The site on this protease inhibitor I42 family protein from Gammaproteobacteria posed a problem of mixed chemistry. A binder had to cover prolines, alanines and aromatic rings while accommodating charged side chains and exposed backbone groups, which are costly to bury without polar partners.

Target sequence: MSSRQMPFWVLQACLVTVAACAAKKPLPPAPEPMVVSADRSGADLALVPGQELVIRLPGNPTTGYRWSSFGPTEAVLIATRPAAYERDAGTSRRVGAGGFEIWRFVATRAGTAELRFEYRRPWETGVAPIQVVRYTVSVR

Starting nanobody (VHH): EVQLQASGGGLVQAGGSLRLSCAASRSISSVFEAGWYRQAPGKQRELVASIFSNGQTLYPDSVKGRFAISRDNAENTVYLQMNSLKPEDTAVYYCNTQTFSGRNFWGQGTQVTVSS

A model of the two together, with the target as the first chain:
């Protein structure tokens, strides 16, 4: 029984095992979300795959006005969660105070997409929106 | 597509109560917002109550404290409880849902008439 030959075989197996373990190291952390607001309308937004885009659109739903999304034009962005309304806690203790509609997307692959949001009362057909917000998103 | 059926309207004396129901053809757990609107003759349609997917509710001052919106996801139904009704609450009431892409679906109206 050649114990010295077995250490050599064990060392090669350990190297293969170590290389396999190194190939299984954790994925890098997700990129920080990009957060933008309506004042950045017209901006070019640069994202990487896996990065979340959070868009905060000001609004007051008690007026009947709502945001509608047109886009993304390409599948490079996917909506990840239902849009939500968040009351502005810092200034919004009063009844009827506004807040933000929160729109969330994730970049899925390289490419360019356009997002357009319109603020309108949804029963008013043929009426121009009172606000339009647009972004161009480049994913690399 | 979401189809909405509103019911529960009728004639009621001032100070009385009504409960409106809006049955959806699909799960309402997938909508961003459900709401009730009303339109009186010669007036613009106005919001009466909203409930969001997170359970948050909103009311205009004209109905706050008197009206309550709720939903039952298991029955795919949105309710409007209307208490302390006034003649100025007389209108056709419409239910609405808004999807997460901002698409809107409307029910047929149900008439509410409040006599003095």
């Amino acid at each position: 029984m050649s114990s010295r030959q077995m250490p050599f075989w064990v060392l090669q197996a350990c190297l293969v095992t170590v290389a396999a373990c190194a190939a299984k190291k954790p994925l890098p952390p997700a990129p920080e979300p990009m957060v933008v607001s309506a004042d950045r309308s017209g901006a070019d937004l640069a994202l990487v795959p896996g990065q979340e885009l959070v868009i905060r659109l000001p609004g007051n739903p008690t007026t009947g006005y709502r945001w509608s999304s047109f886009g993304p034009t390409e599948a490079v962005l996917i909506a990840t969660r239902p849009a939500a309304y968040e009351r502005d806690a810092g200034t919004s203790r009063r009844v009827g105070a506004g807040g933000f509609e929160i729109w969330r997307f994730v970049a899925t692959r390289a490419g360019t997409a356009e997002l357009r949001f319109e603020y309108r009362r949804p029963w008013e057909t043929g009426v121009a929106p009172i606000q339009v917000v647009r972004y161009t998103v480049s994913v690399r | 597509e979401v189809q909405l059926q509103a019911s529960g309207g009728g004639l009621v004396q001032a100070g009385g109560s009504l409960r409106l129901s809006c049955a959806a053809s699909r799960s309402i757990s997938s909508v961003f917002e459900a709401g009730w609107y009303r339109q009186a003759p010669g007036k613009q349609r106005e919001l009466v109550a909203s409930i969001f997917s997170n359970g948050q509710t909103l009311y205009p001052d004209s109905v706050k404290g008197r009206f309550a919106i709720s939903r039952d996801n298991a029955e795919n139904t949105v309710y409007l409880q209307m208490n302390s009704l006034k003649p100025e609450d007389t209108a056709v009431y419409y239910c609405n849902t808004q999807t997460f892409s901002g698409r809107n679906f409307w029910g047929q109206g149900t008439q509410v008439t409040v006599s003095s």

All structures and binding changes were computed rather than measured, with outcomes reflecting how a structure prediction model rated each interface. Residues were numbered sequentially along each chain, not by an antibody scheme. All substitutions were in the nanobody, and each variant was built on and compared with the best design so far, the incumbent.

## Variant 1: N104R

N104R replaced a CDR3 asparagine that rested against target P122. Predicted affinity was essentially unchanged, and the incumbent stayed. The arginine kept that contact but lay near the like-charged target R66, and the pose shifted, with gains and losses elsewhere that may have cancelled.

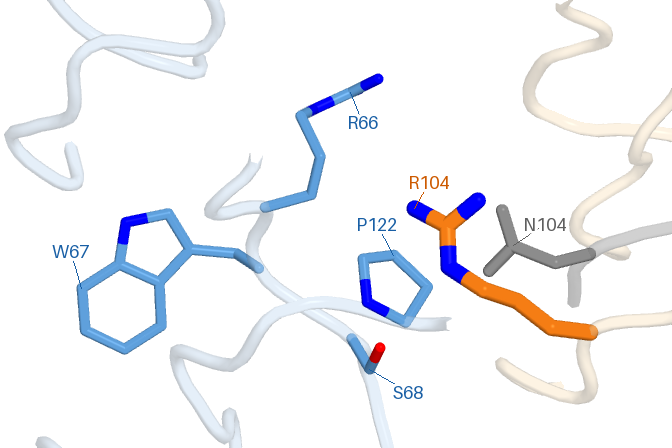
N104R is shown near target R66 and P122, with the old side chain gray, the new one orange and target residues blue. These views use one predicted model apiece and draw its polar contacts as dashes; the description keeps to bonds found in a majority of the models.

## Variant 2: Q56R

In CDR2, Q56R replaced a glutamine that grazed target Y85. The calculation disfavored it. The complex could not be placed reliably, so repulsion from nearby target R87 was only a possible explanation.

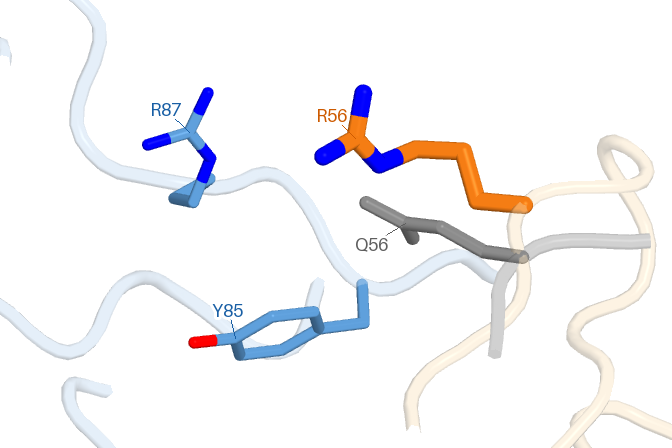
Q56R is shown with target Y85 and R87.

## Variant 3: S101L

S101L changed a CDR3 serine whose backbone hydrogen-bonded to that of target S69. Predicted affinity was higher, and this variant became the incumbent. Leucine kept the same bond, so the contacts did not explain the gain.

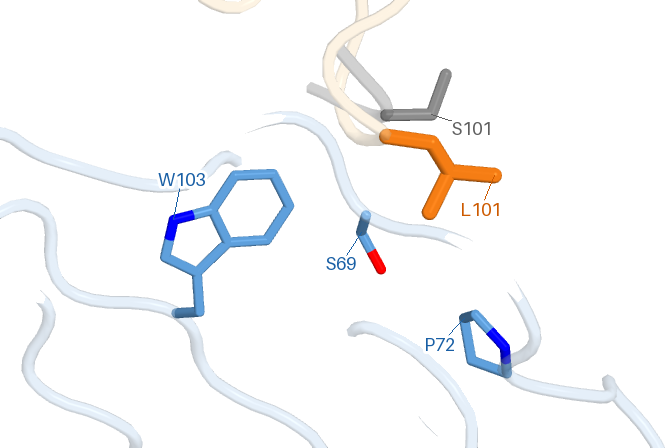
S101L appears beside target S69, P72 and W103.

## Variant 4: Q56I and G102M

Q56I, at the edge of target Y85, was paired with G102M in CDR3, where the glycine backbone hydrogen-bonded to target S68. The predicted effect was negative. I56 settled against target Y85, while M102 met target S68 and W103 without the hydrogen bond. Losing that bond or glycine's flexibility may have outweighed the added packing, although neither substitution was isolated.

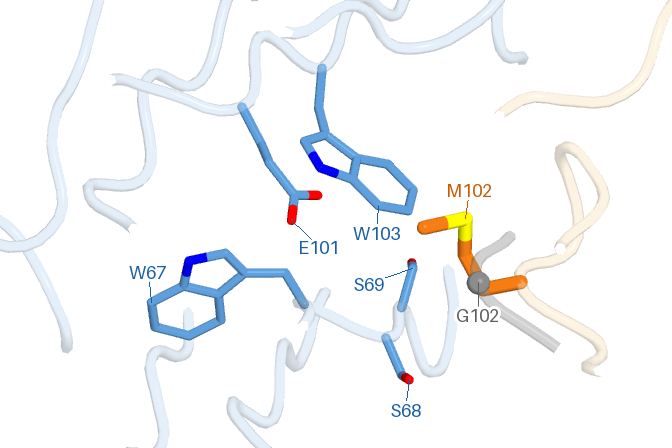
G102M is shown among target S68, S69 and W103.

## Variant 5: Y59F

Y59F removed the hydroxyl from a CDR2 tyrosine in marginal contact with target T62. The predicted effect was neutral, and the substitution was not kept. Phenylalanine made no persistent target contact, suggesting that the hydroxyl contributed little.

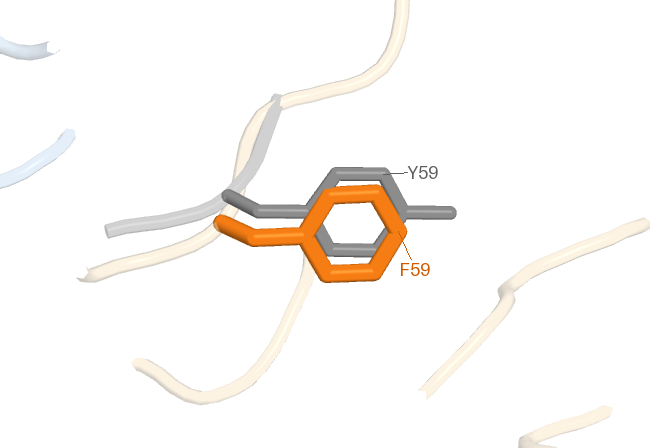
Y59F is shown with no target residue close enough to draw.

## Variant 6: Y59S and G102V

Y59S shortened the same tyrosine near target T62, and G102V replaced the glycine bonded to target S68. The pair was expected to reduce affinity. No dependable pose emerged. As in variant 4, a side chain at binder position 102 may have been poorly tolerated, though losing the tyrosine ring could also have mattered.

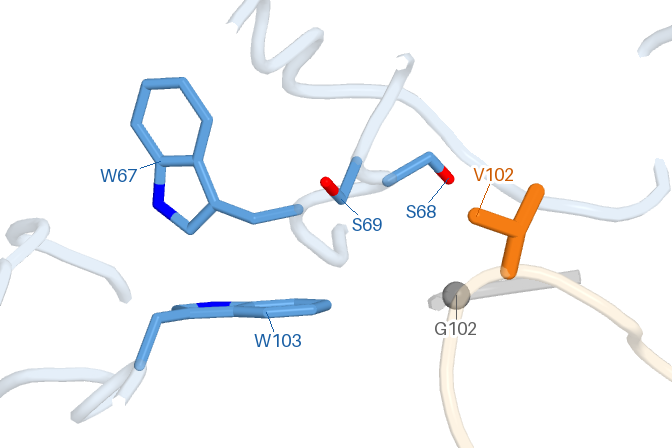
G102V appears with target W67, S68, S69 and W103.

## Variant 7: S50G and L58R

In CDR2, S50G removed a hydroxyl bonded to target R66, while L58R replaced a leucine lying against target P61 and Y85. Predicted affinity was far lower. The binding geometry was uncertain, but a lost hydrogen bond and a charge on a largely nonpolar patch were both plausible causes.

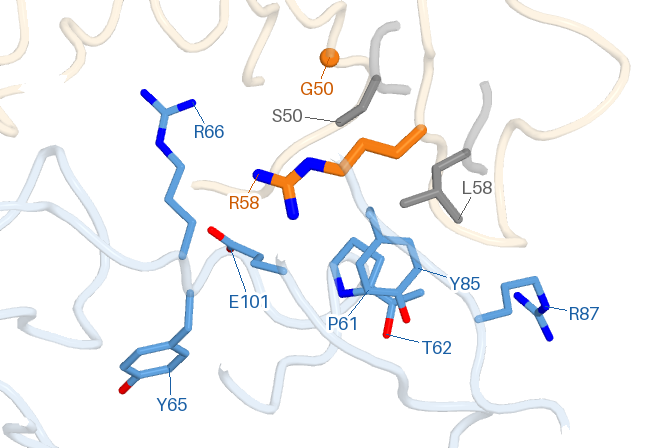
S50G and L58R are shown with target P61, R66, Y85 and R87.

## Variant 8: F32L

F32L exchanged a CDR1 ring that covered target A83 and A84 for a smaller, branched side chain. This variant was expected to be a weaker binder. Leucine touched target A83 and W103 but not A84, and binder G102 lost its bond to target S68. The ring may have helped seat the neighboring loops.

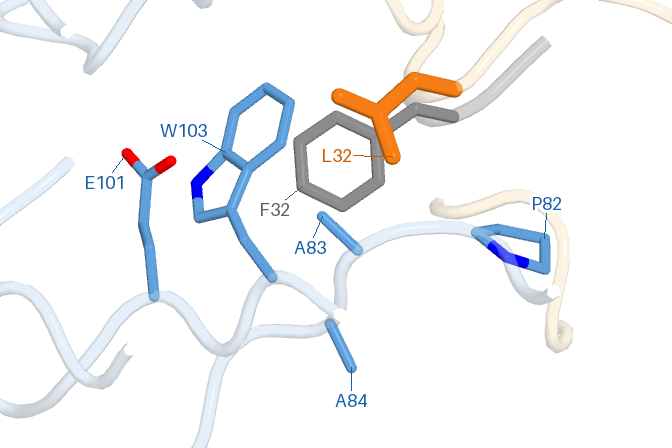
F32L appears near target A83, A84 and W103.

## Variant 9: E33M and F100L

E33M replaced the CDR1 glutamate that formed a salt bridge with target R66, and F100L replaced a CDR3 ring resting on target P82. The calculation favored the pair, and both were carried forward. M33 lay along target R66, L100 met target R81, and binder F32 and L47 gained contacts. Better nonpolar packing may have offset the loss of the salt bridge and of hydrogen bonds to target R66 and S68, but neither substitution could be credited alone.

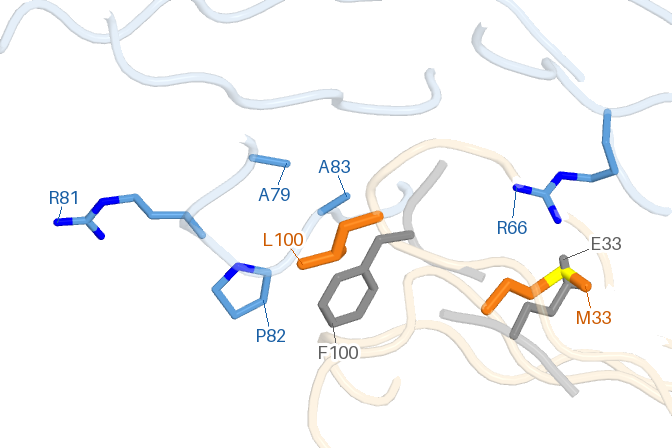
E33M and F100L are shown with target R66, R81 and P82.

## Variant 10: F52M

F52M put a flexible chain in place of the CDR2 ring that contacted target P61 and Y85. The predicted effect was strongly negative. The model found no convincing arrangement, suggesting that the flat, rigid ring had anchored the loop.

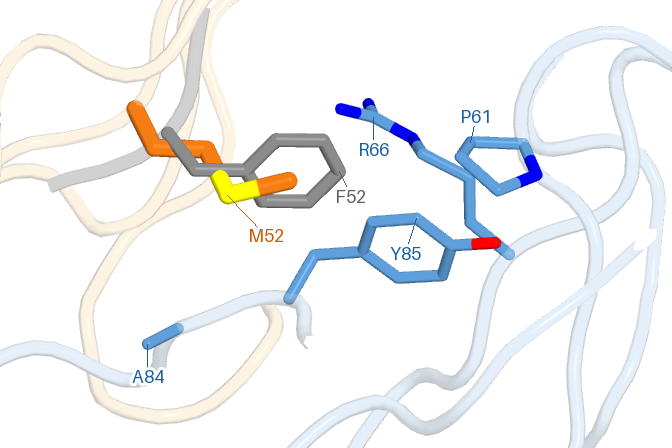
F52M appears among target P61, R66, A84 and Y85.

## Variant 11: F52Y and N54Y

F52Y added a hydroxyl to the ring against target P61 and Y85, while N54Y enlarged a CDR2 residue touching target A84. Together they were expected to reduce affinity sharply. New contacts could not be assigned with confidence; either larger side chain might have crowded the interface.

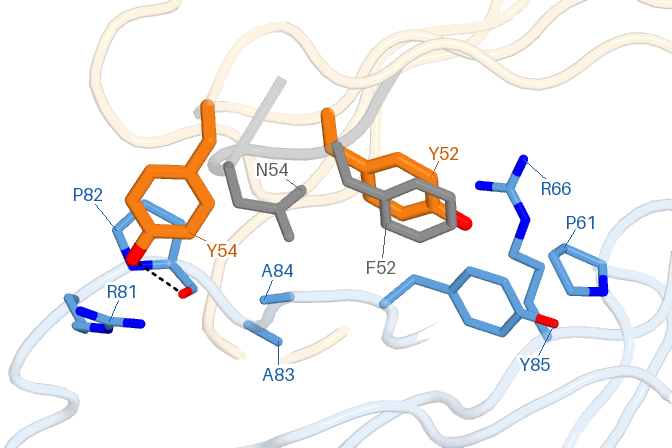
F52Y and N54Y are shown with target P61, A84 and Y85.

## Variant 12: F52H and S53V

F52H made the ring facing target P61 and Y85 smaller and more polar, and S53V removed the neighboring hydroxyl bonded to the backbone of target A83. The variant was heavily disfavored by the calculation. Its pose was unresolved, and the cost could have come from poorer packing, the missing hydrogen bond or both.

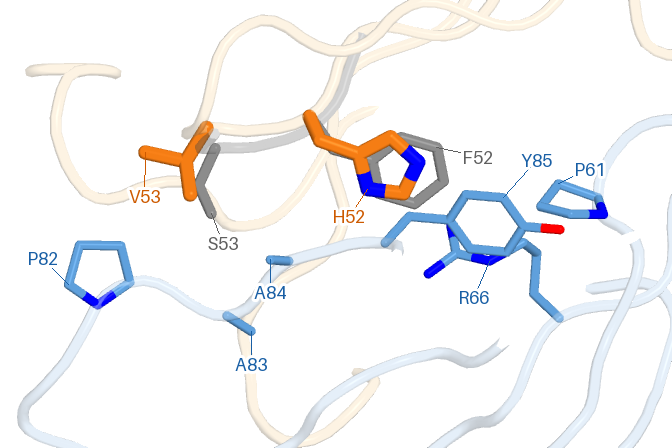
F52H and S53V are laid onto the earlier design's pose near target P61, A83 and Y85.

## Variant 13: L58F

L58F enlarged the CDR2 leucine adjoining target P61 and Y85. Predicted affinity held roughly level, leaving the incumbent in place. Phenylalanine also reached target T62, but binder L47 lost contact with target P61, so extra bulk apparently offered no net benefit.

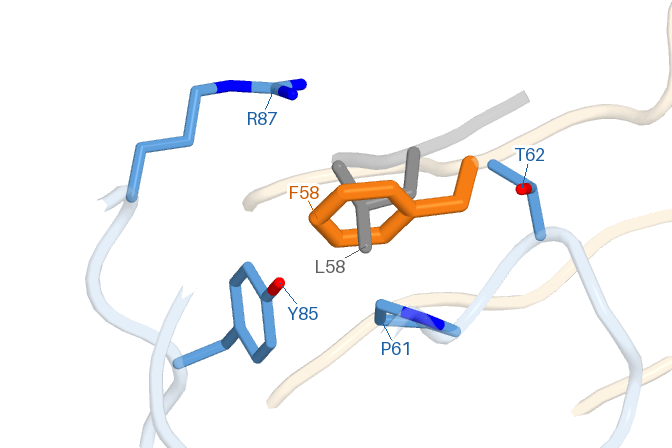
L58F appears beside target P61, T62 and Y85.

## Variant 14: Q56I and L58I

Q56I replaced a glutamine now resting on target Y85, and L58I reshaped the leucine against target P61 and Y85. This variant was expected to be a much stronger binder and became the incumbent. Both isoleucines kept those partners, while binder F52 gained target R66 and E101, binder S53 bonded to the backbone of target P82, and binder F32 lost contacts.

The β-branched side chains may have seated CDR2 more snugly. Q56I had also appeared in the disfavored variant 4, so any benefit from it either depended on context or had been masked there.

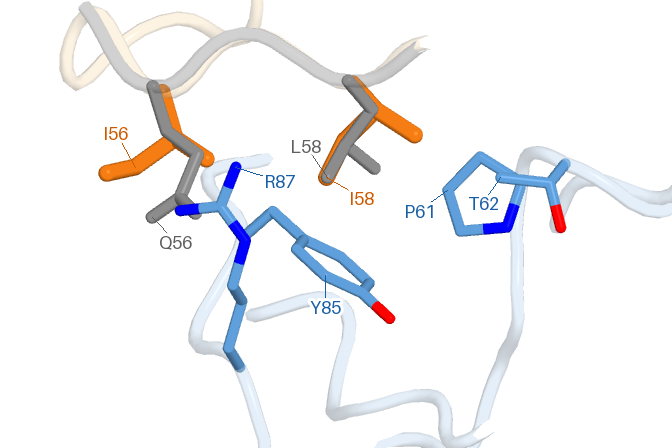
Q56I and L58I are shown with target P61, Y85 and R87.

## Variant 15: N54I and L100F

N54I replaced an asparagine that touched target A84 and bonded to the backbone of target Y85. L100F restored the original ring where leucine contacted target R81 and P82. Predicted affinity fell steeply, and no trustworthy pose remained. Isoleucine could not supply the side-chain hydrogen bond, a possible cost shared with variant 11, but the reversion may also have contributed.

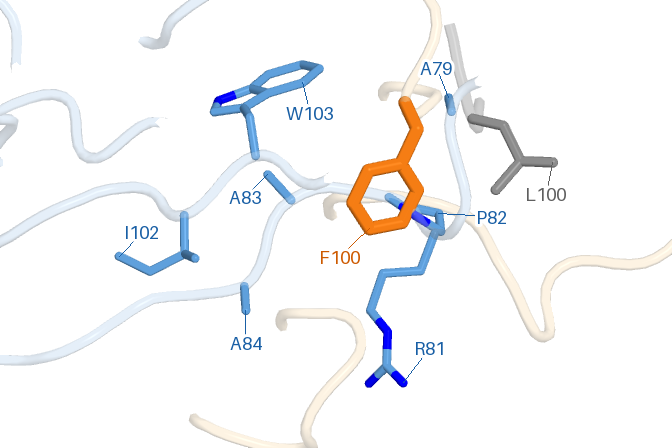
L100F is laid onto the earlier design's pose near target R81, P82 and W103.

## Variant 16: S29Y

S29Y enlarged a CDR1 serine that only skimmed target P82. The calculation was indifferent, and serine was retained. Tyrosine formed no lasting target contact, consistent with a peripheral position.

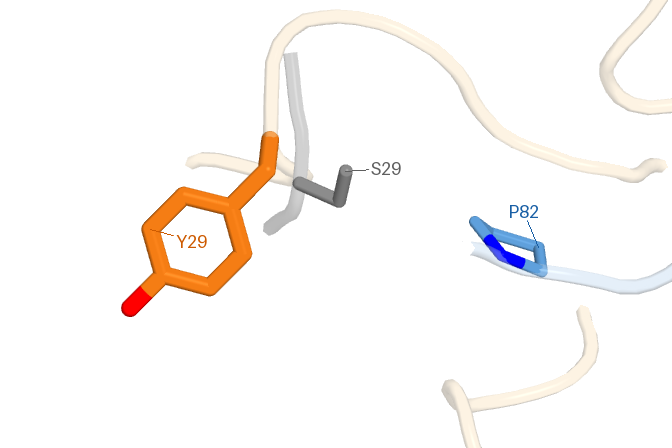
S29Y appears near target P82.

## Variant 17: F52Y and I58V

F52Y modified a ring now surrounded by target P61, R66, A83, A84, Y85 and E101, while I58V trimmed the isoleucine against target P61 and Y85. A much weaker binder was predicted. Valine kept its partners, but Y52 retained only target Y85, and binder S53 and I56 lost contacts. The hydroxyl may have displaced CDR2 from a close-fitting site, although I58V could not be excluded as a cause.

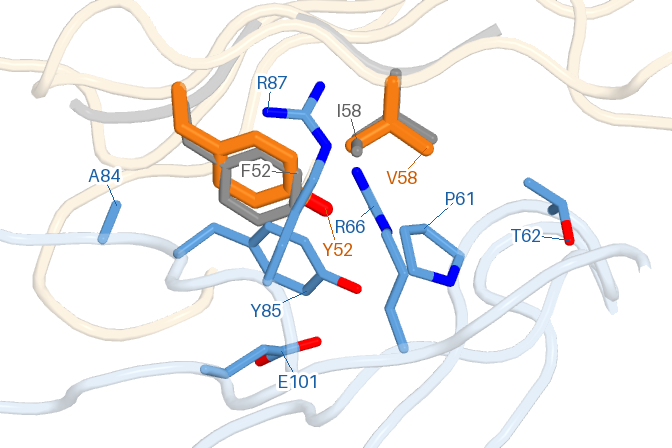
F52Y and I58V are shown with target P61, R66, Y85 and E101.

## The final design

Variant 14 was the best overall, carrying E33M, Q56I, L58I, F100L and S101L. Its predicted affinity was far higher than that of the starting nanobody, and its interface was modelled with confidence.

Final sequence: EVQLQASGGGLVQAGGSLRLSCAASRSISSVFMAGWYRQAPGKQRELVASIFSNGITIYPDSVKGRFAISRDNAENTVYLQMNSLKPEDTAVYYCNTQTLLGRNFWGQGTQVTVSS

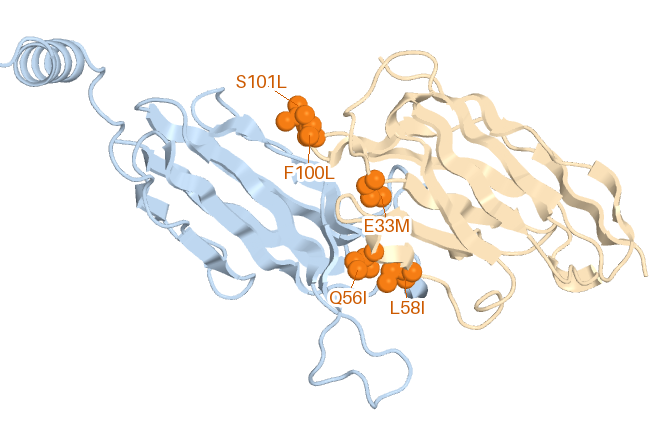
The final complex is shown with the target pale blue, the binder pale orange and side chains that differ from the start as orange spheres.

## What the target favored

The predictions favored an interface centered on CDR2, with phenylalanine at binder position 52 and isoleucines at 56 and 58 covering the patch around target P61 and Y85. Small polar side chains at binder positions 53 and 54 supplied hydrogen bonds to the target backbone. Elsewhere on the binder, the calculation preferred L101 and the pairing of M33 with L100, so a salt bridge to target R66 appeared dispensable. Binder Q98 hydrogen-bonded to that arginine, and framework Y37, R45 and W106 lay against target W123, though these positions were never varied.

The predictions argued most consistently against replacing binder F52, even with another aromatic residue, although only methionine was tested alone. They also disfavored arginine at binder position 56 and leucine at 32. Paired substitutions suggested, less directly, avoiding arginine at binder position 58 and preserving the binder's S50, S53, N54 and G102.